The target is a DUF1492 domain-containing protein from Halanaerobiaceae.

Target sequence: MTIKAGLDNSVFRFVEHELYNYQETIKDLKEINHDDIETKSSGNLLPYDRYSSNRSYPWGSSTEDCGIDLITNKIAYRMKRTIEAIGRAKKRLDDEKKELFRLKYQKGMSWQQITIEINISRRTYYRWRDEIVYITAEEMGLC

Starting nanobody, numbered sequentially along the chain: QVQLQESGGGLVQPGGSLRLSCAASGTDVRLNEMGWYRQAPGKERELVASISPFGTTDYAESVEGRFTISRDNVKNTLYLQMNSLKPEDTAMYYCRDDDTLSWGQGTQVTVSS

Folding the sequences together gives this model.
Amino acid sequence: MTIKAGLDNSVFRFVEHELYNYQETIKDLKEINHDDIETKSSGNLLPYDRYSSNRSYPWGSSTEDCGIDLITNKIAYRMKRTIEAIGRAKKRLDDEKKELFRLKYQKGMSWQQITIEINISRRTYYRWRDEIVYITAEEMGLC
Amino acid sequence: QVQLQESGGGLVQPGGSLRLSCAASGTDVRLNEMGWYRQAPGKERELVASISPFGTTDYAESVEGRFTISRDNVKNTLYLQMNSLKPEDTAMYYCRDDDTLSWGQGTQVTVSS
Repeated sequence: MTIKAGLDNSVFRFVEHELYNYQETIKDLKEINHDDIETKSSGNLLPYDRYSSNRSYPWGSSTEDCGIDLITNKIAYRMKRTIEAIGRAKKRLDDEKKELFRLKYQKGMSWQQITIEINISRRTYYRWRDEIVYITAEEMGLC
Repeated sequence: QVQLQESGGGLVQPGGSLRLSCAASGTDVRLNEMGWYRQAPGKERELVASISPFGTTDYAESVEGRFTISRDNVKNTLYLQMNSLKPEDTAMYYCRDDDTLSWGQGTQVTVSS
């Protein structure tokens, strides 16, 4: 199993993109789920249903809300699976590689800053970066 | 800057229950991989339970079914509910933020007749 040469370049870049966005994806998913907490309006059987003229609960609007909820649920499910895959990958890392993950993907530090910060060579930095990306690709089912 | 403070340990008889708490500051328990570890005298520190940002939990085989990890996002606090305690559960219990690699000071749990 090669660390870098074994991954298609597009897969490598995709995985890194997801790693860089890990915390933001978590925040986005929590906001989507928060927006989806509202109870479904059945409208058609409540006082609004009997009344209905100024209530904008036409069946089409309710149908559109259901369609939007289905799309949102699919997006949220995919985001959750991505977050879980990254989480599983992180558990496979020793503390040194977890620290690299944090400095690179969460703090956005450059390789120059990181190599000084944790006292590793440039060669070691790229070897560990490739290992992180490869383990993450495995957990995502992309290799 | 990240501080984790455990509490809730103590002496309990076999079969008893305890709830450990870990109050966090400088970090968000909601967004990070959080966990409880324990260390018995003469042994290595071992993972007991972890919880992911979205609530996926993982447990050591020796505690599964007896321990429950949870968190209160409002209080920014991590919990470990420990039921059916056994003498083997006697250890110092530590809270860890696995994203910042931060540890708490530990709280002692002693299960003795």

All structures and effects on binding here are computed rather than measured, and may be mistaken.

The first variant changes F to Q at position 54, in the binder's CDR2, and is expected to reduce affinity. F54 lies against target L29, K30 and N33, whereas the glutamine variant cannot be placed reliably. A polar amide is probably a poor substitute for the ring's nonpolar surface.

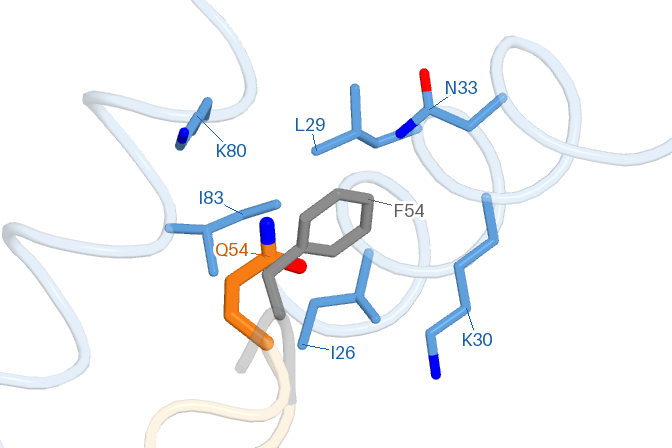
F to Q at position 54 near target L29, K30 and N33, with the old side chain gray, the new one orange and target residues blue. The close-ups each come from a single predicted structure, whose polar contacts are dashed; a bond that most other predictions lack is treated as absent in the text.

Changing D to E at position 99, in CDR3, is expected to reduce affinity. D99 forms a salt bridge with target K90. Glutamate keeps the charge, yet the binding mode becomes uncertain, leaving no contacts to explain the loss.

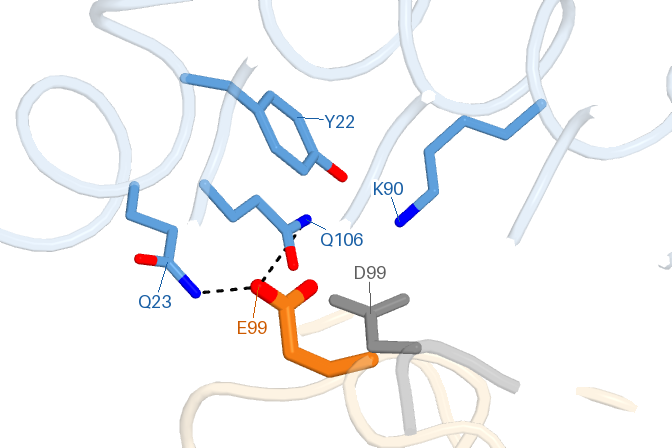
D to E at position 99, with target Y22, Q23, K90 and Q106.

An edit of R to D at position 96, also in CDR3, is expected to reduce affinity. R96 pairs with target D95, and the variant has no dependable placement. Reversing the charge presumably turns an attraction into repulsion between two carboxylates.

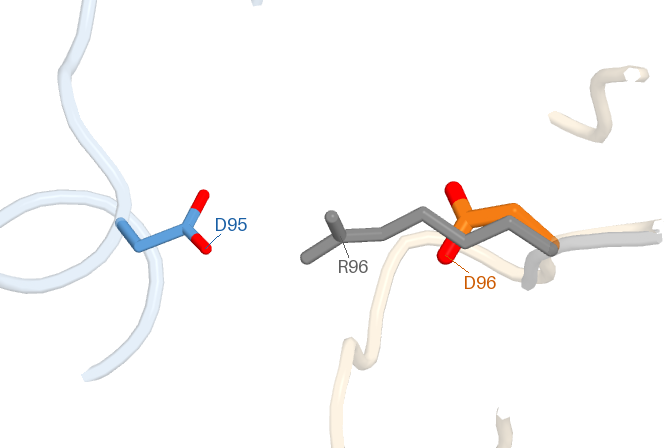
R to D at position 96, overlaid on the parent's pose, with target D95.

The variant with F to L at position 54 is expected to enhance affinity. Where phenylalanine meets target L29, K30 and N33, leucine keeps L29 and reaches K80 and I83. Its branched side chain seems to fit better among the two aliphatic residues and the hydrocarbon stem of the lysine. This variant becomes the parent sequence.

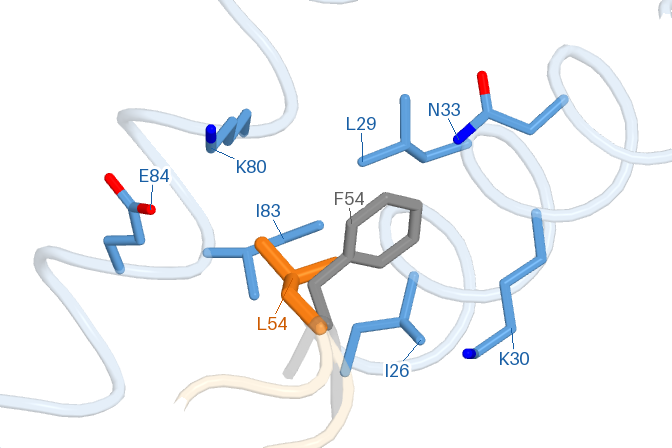
F to L at position 54, with target L29, K30, N33, K80 and I83.

With S to T at position 50, in CDR2, affinity is expected to stay about the same. In the parent, S50 only grazes target K91, and threonine makes no lasting contact, suggesting that this position contributes little. Elsewhere, binder T100 gains contact with target R102, and binder L101 with target D95, without a net benefit. S50 stays.

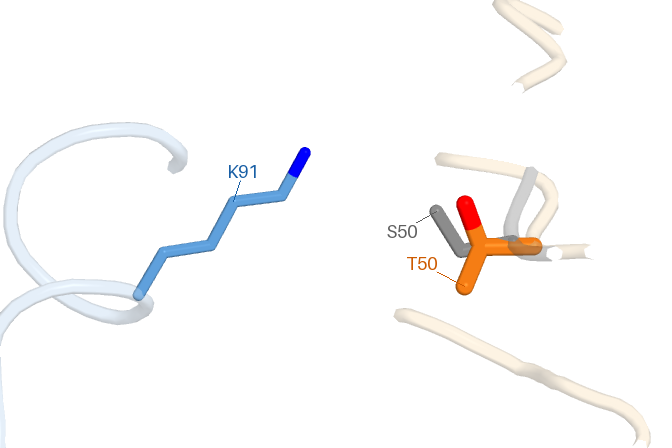
S to T at position 50, with target K91.

Replacing L with W at position 101, in CDR3, is expected to reduce affinity sharply. Binder L101 rests against target K98 and E99, but with tryptophan no convincing arrangement emerges. The indole may be too bulky to sit against this helix.

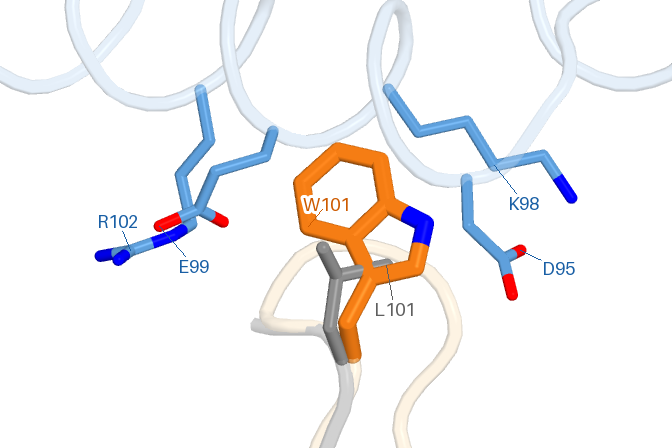
L to W at position 101, with target D95, K98, E99 and R102.

The next variant, L to K at position 54, is expected to reduce affinity greatly. Leucine's contacts with target L29, K80 and I83 give way to an uncertain binding mode. Lysine would bring a charge into a largely nonpolar patch, and a like charge close to K80.

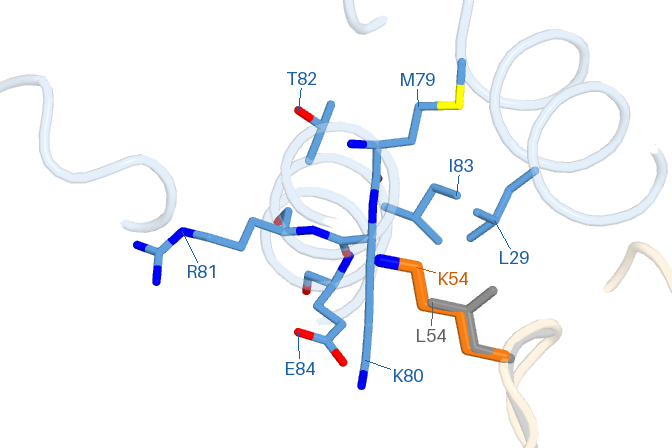
L to K at position 54, overlaid on the parent's pose, with target L29, K80, I83 and E84.

Changing P to W at position 53, in CDR2, is expected to reduce affinity substantially. P53 sits against target I26, and its backbone hydrogen-bonds to target K30. The variant cannot be placed with confidence, plausibly because a large ring crowds a spot where the loop runs close to the target.

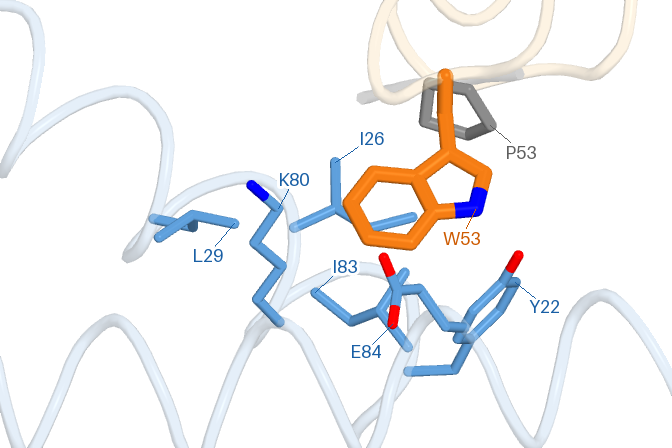
P to W at position 53, with target Y22, I26, L29 and I83.

The edit of D to E at position 99 returns, now on the parent carrying L54, and is expected to leave affinity essentially unchanged. E99 keeps the salt bridge to target K90, adds a hydrogen bond to target Q23 and touches target Q106. The extra contacts bring no net gain, and D99 is retained. The same edit was unfavorable alongside F54, so its effect appears to depend on the rest of the binder.

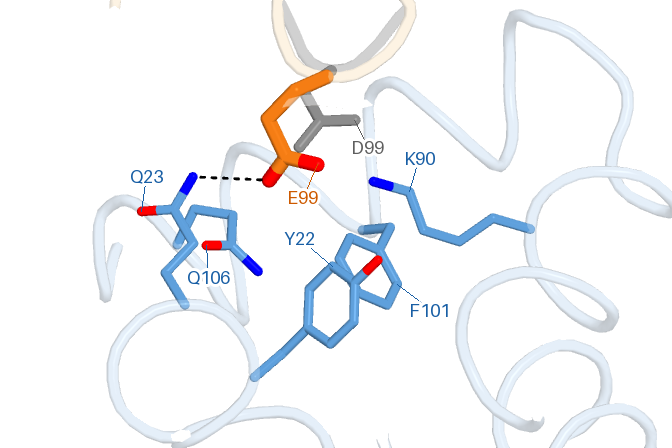
D to E at position 99, with target Q23, K90 and Q106.

A variant with P to A at position 53 is expected to reduce affinity. Alanine preserves both the contact with target I26 and the backbone hydrogen bond to target K30, so the contacts do not explain the result. Proline may help by stiffening the loop or by offering a little more nonpolar surface.

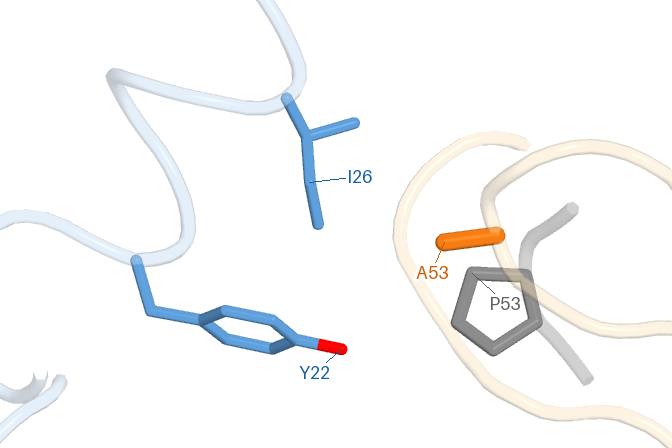
P to A at position 53, with target Y22 and I26.

Substituting P with R at position 53 is expected to reduce affinity by a wide margin. The fit against target I26 and K30 is replaced by an unreliable placement. Arginine is long and charged, likely a poor match for a snug site beside an isoleucine.

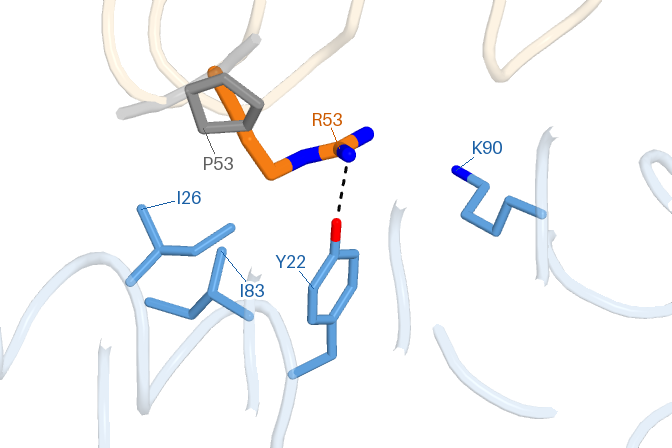
P to R at position 53, with target Y22, I26, I83 and K90.

For L to E at position 54, the edit is expected to reduce affinity steeply. Leucine nestles against target L29, K80 and I83, while the glutamate variant finds no clear binding mode, despite the lysine nearby. With glutamine and both charges faring poorly, the likely requirement here is hydrophobicity.

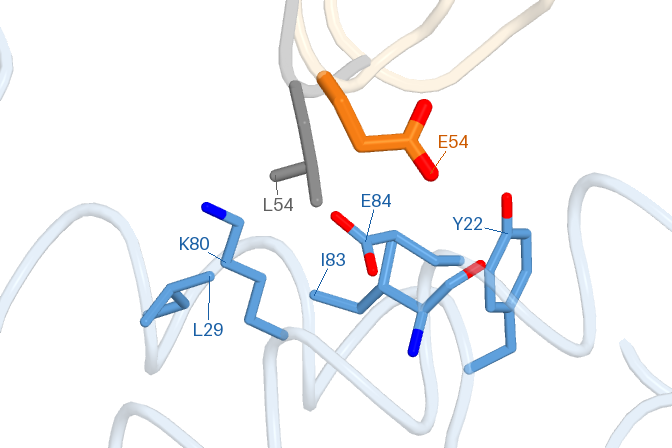
L to E at position 54, with target L29, K80, I83 and E84.

Changing L to V at position 101 is expected to enhance affinity. Valine keeps the contact with target K98 and trades target E99 for D95. Binder T100 also comes to rest on target R102, while binder L31 loses touch with target K30. Together with the tryptophan result, this suggests that a compact side chain lets CDR3 settle better against the helix. The parent sequence now carries L54 and V101.

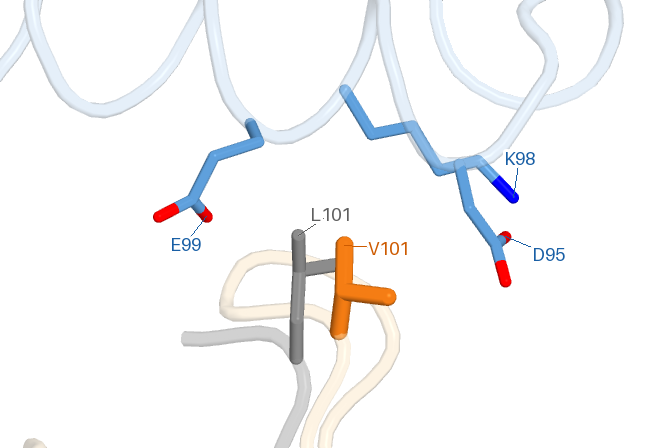
L to V at position 101, with target D95, K98 and E99.

Next, T to Q at position 100, in CDR3, is expected to enhance affinity. Threonine leans on target R102, whereas glutamine only brushes target E99, R102 and Q106. Binder L31 regains target K30 and loses target I26. These contacts do not clearly account for the gain, although a flexible amide may suit such polar surroundings. Q100 joins L54 and V101 in the parent sequence.

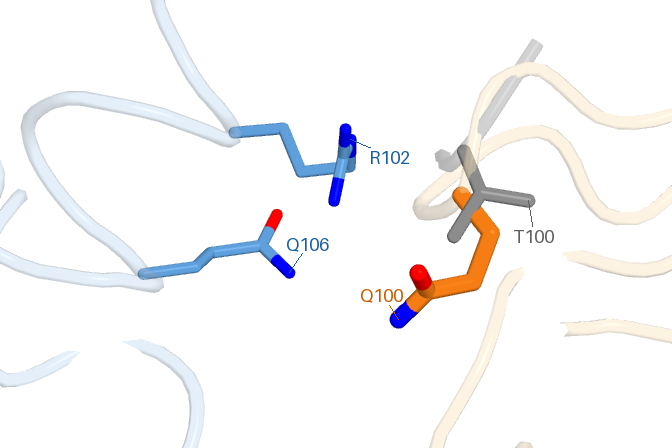
T to Q at position 100, with target R102 and Q106.

The variant with D to E at position 98, in CDR3, is expected to reduce affinity. Binder D98 both lies against target K98 and forms a salt bridge with it, while glutamate keeps only the salt bridge. The added methylene apparently spoils the close fit.

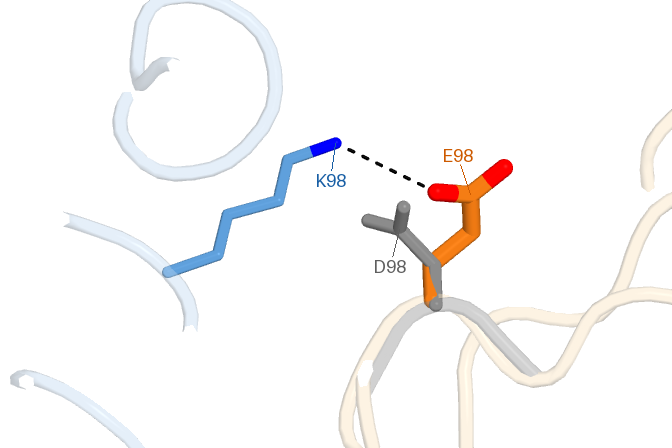
D to E at position 98, with target K98.

Replacing D with M at position 99 is expected to reduce affinity considerably. Methionine touches target K90, K98 and F101 but cannot form the salt bridge to K90. Binder R96 also loses its salt bridge to target D95, and binder D98 its close fit against target K98. In CDR1, L31 shifts from target K30 toward Q23 and I26, and N32 gains a hydrogen bond to target K90. The new contacts seem unable to make up for the lost charge pairs.

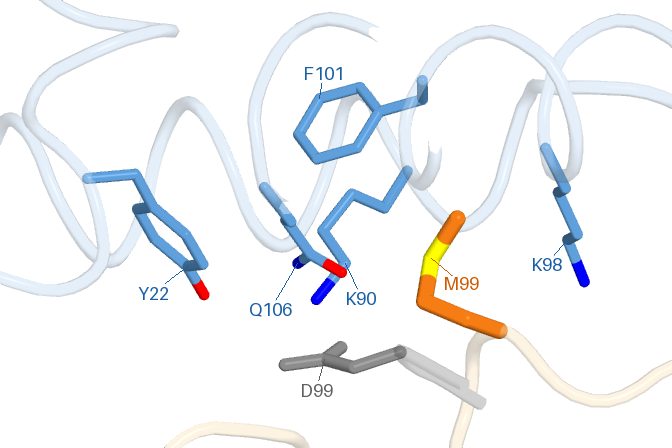
D to M at position 99, with target K90, K98 and F101.

The best design overall carries F to L at position 54, L to V at position 101 and T to Q at position 100. Its interface is modelled with confidence, and it is expected to bind far more tightly than the starting nanobody.

Final sequence: QVQLQESGGGLVQPGGSLRLSCAASGTDVRLNEMGWYRQAPGKERELVASISPLGTTDYAESVEGRFTISRDNVKNTLYLQMNSLKPEDTAMYYCRDDDQVSWGQGTQVTVSS

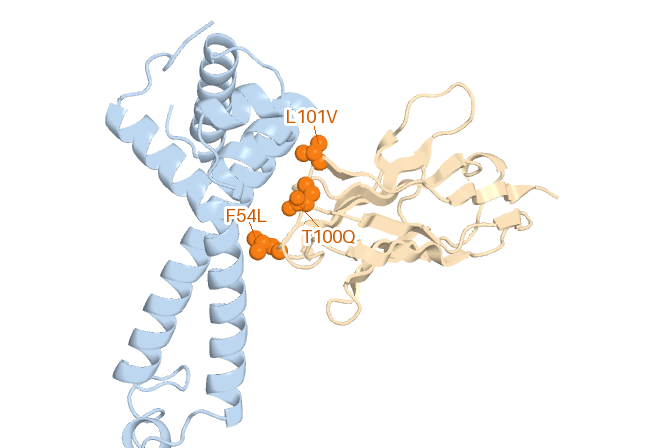
The final complex, with the target pale blue, the binder pale orange and the side chains that differ from the start as orange spheres.

For this target, the predictions favor a close nonpolar fit from CDR2 and matched charges from CDR3. In CDR2, they prefer proline at position 53, against target I26 and K30, and leucine at position 54, against target L29, K80 and I83. In CDR3, they favor binder R96 opposite target D95, binder D98 opposite target K98, and an acid at position 99 opposite target K90, with aspartate the safer choice. A compact valine suits position 101, and glutamine is preferred to threonine at position 100, for unclear reasons. Binder R30 and L31 against target K30, and binder E33 paired with target K91, also feature in the modelled interface but were never varied.

The predictions argue against polar or charged residues at position 54, replacing the proline at position 53, bulk at position 101, lengthening D98, reversing the charge at position 96 and removing it at position 99.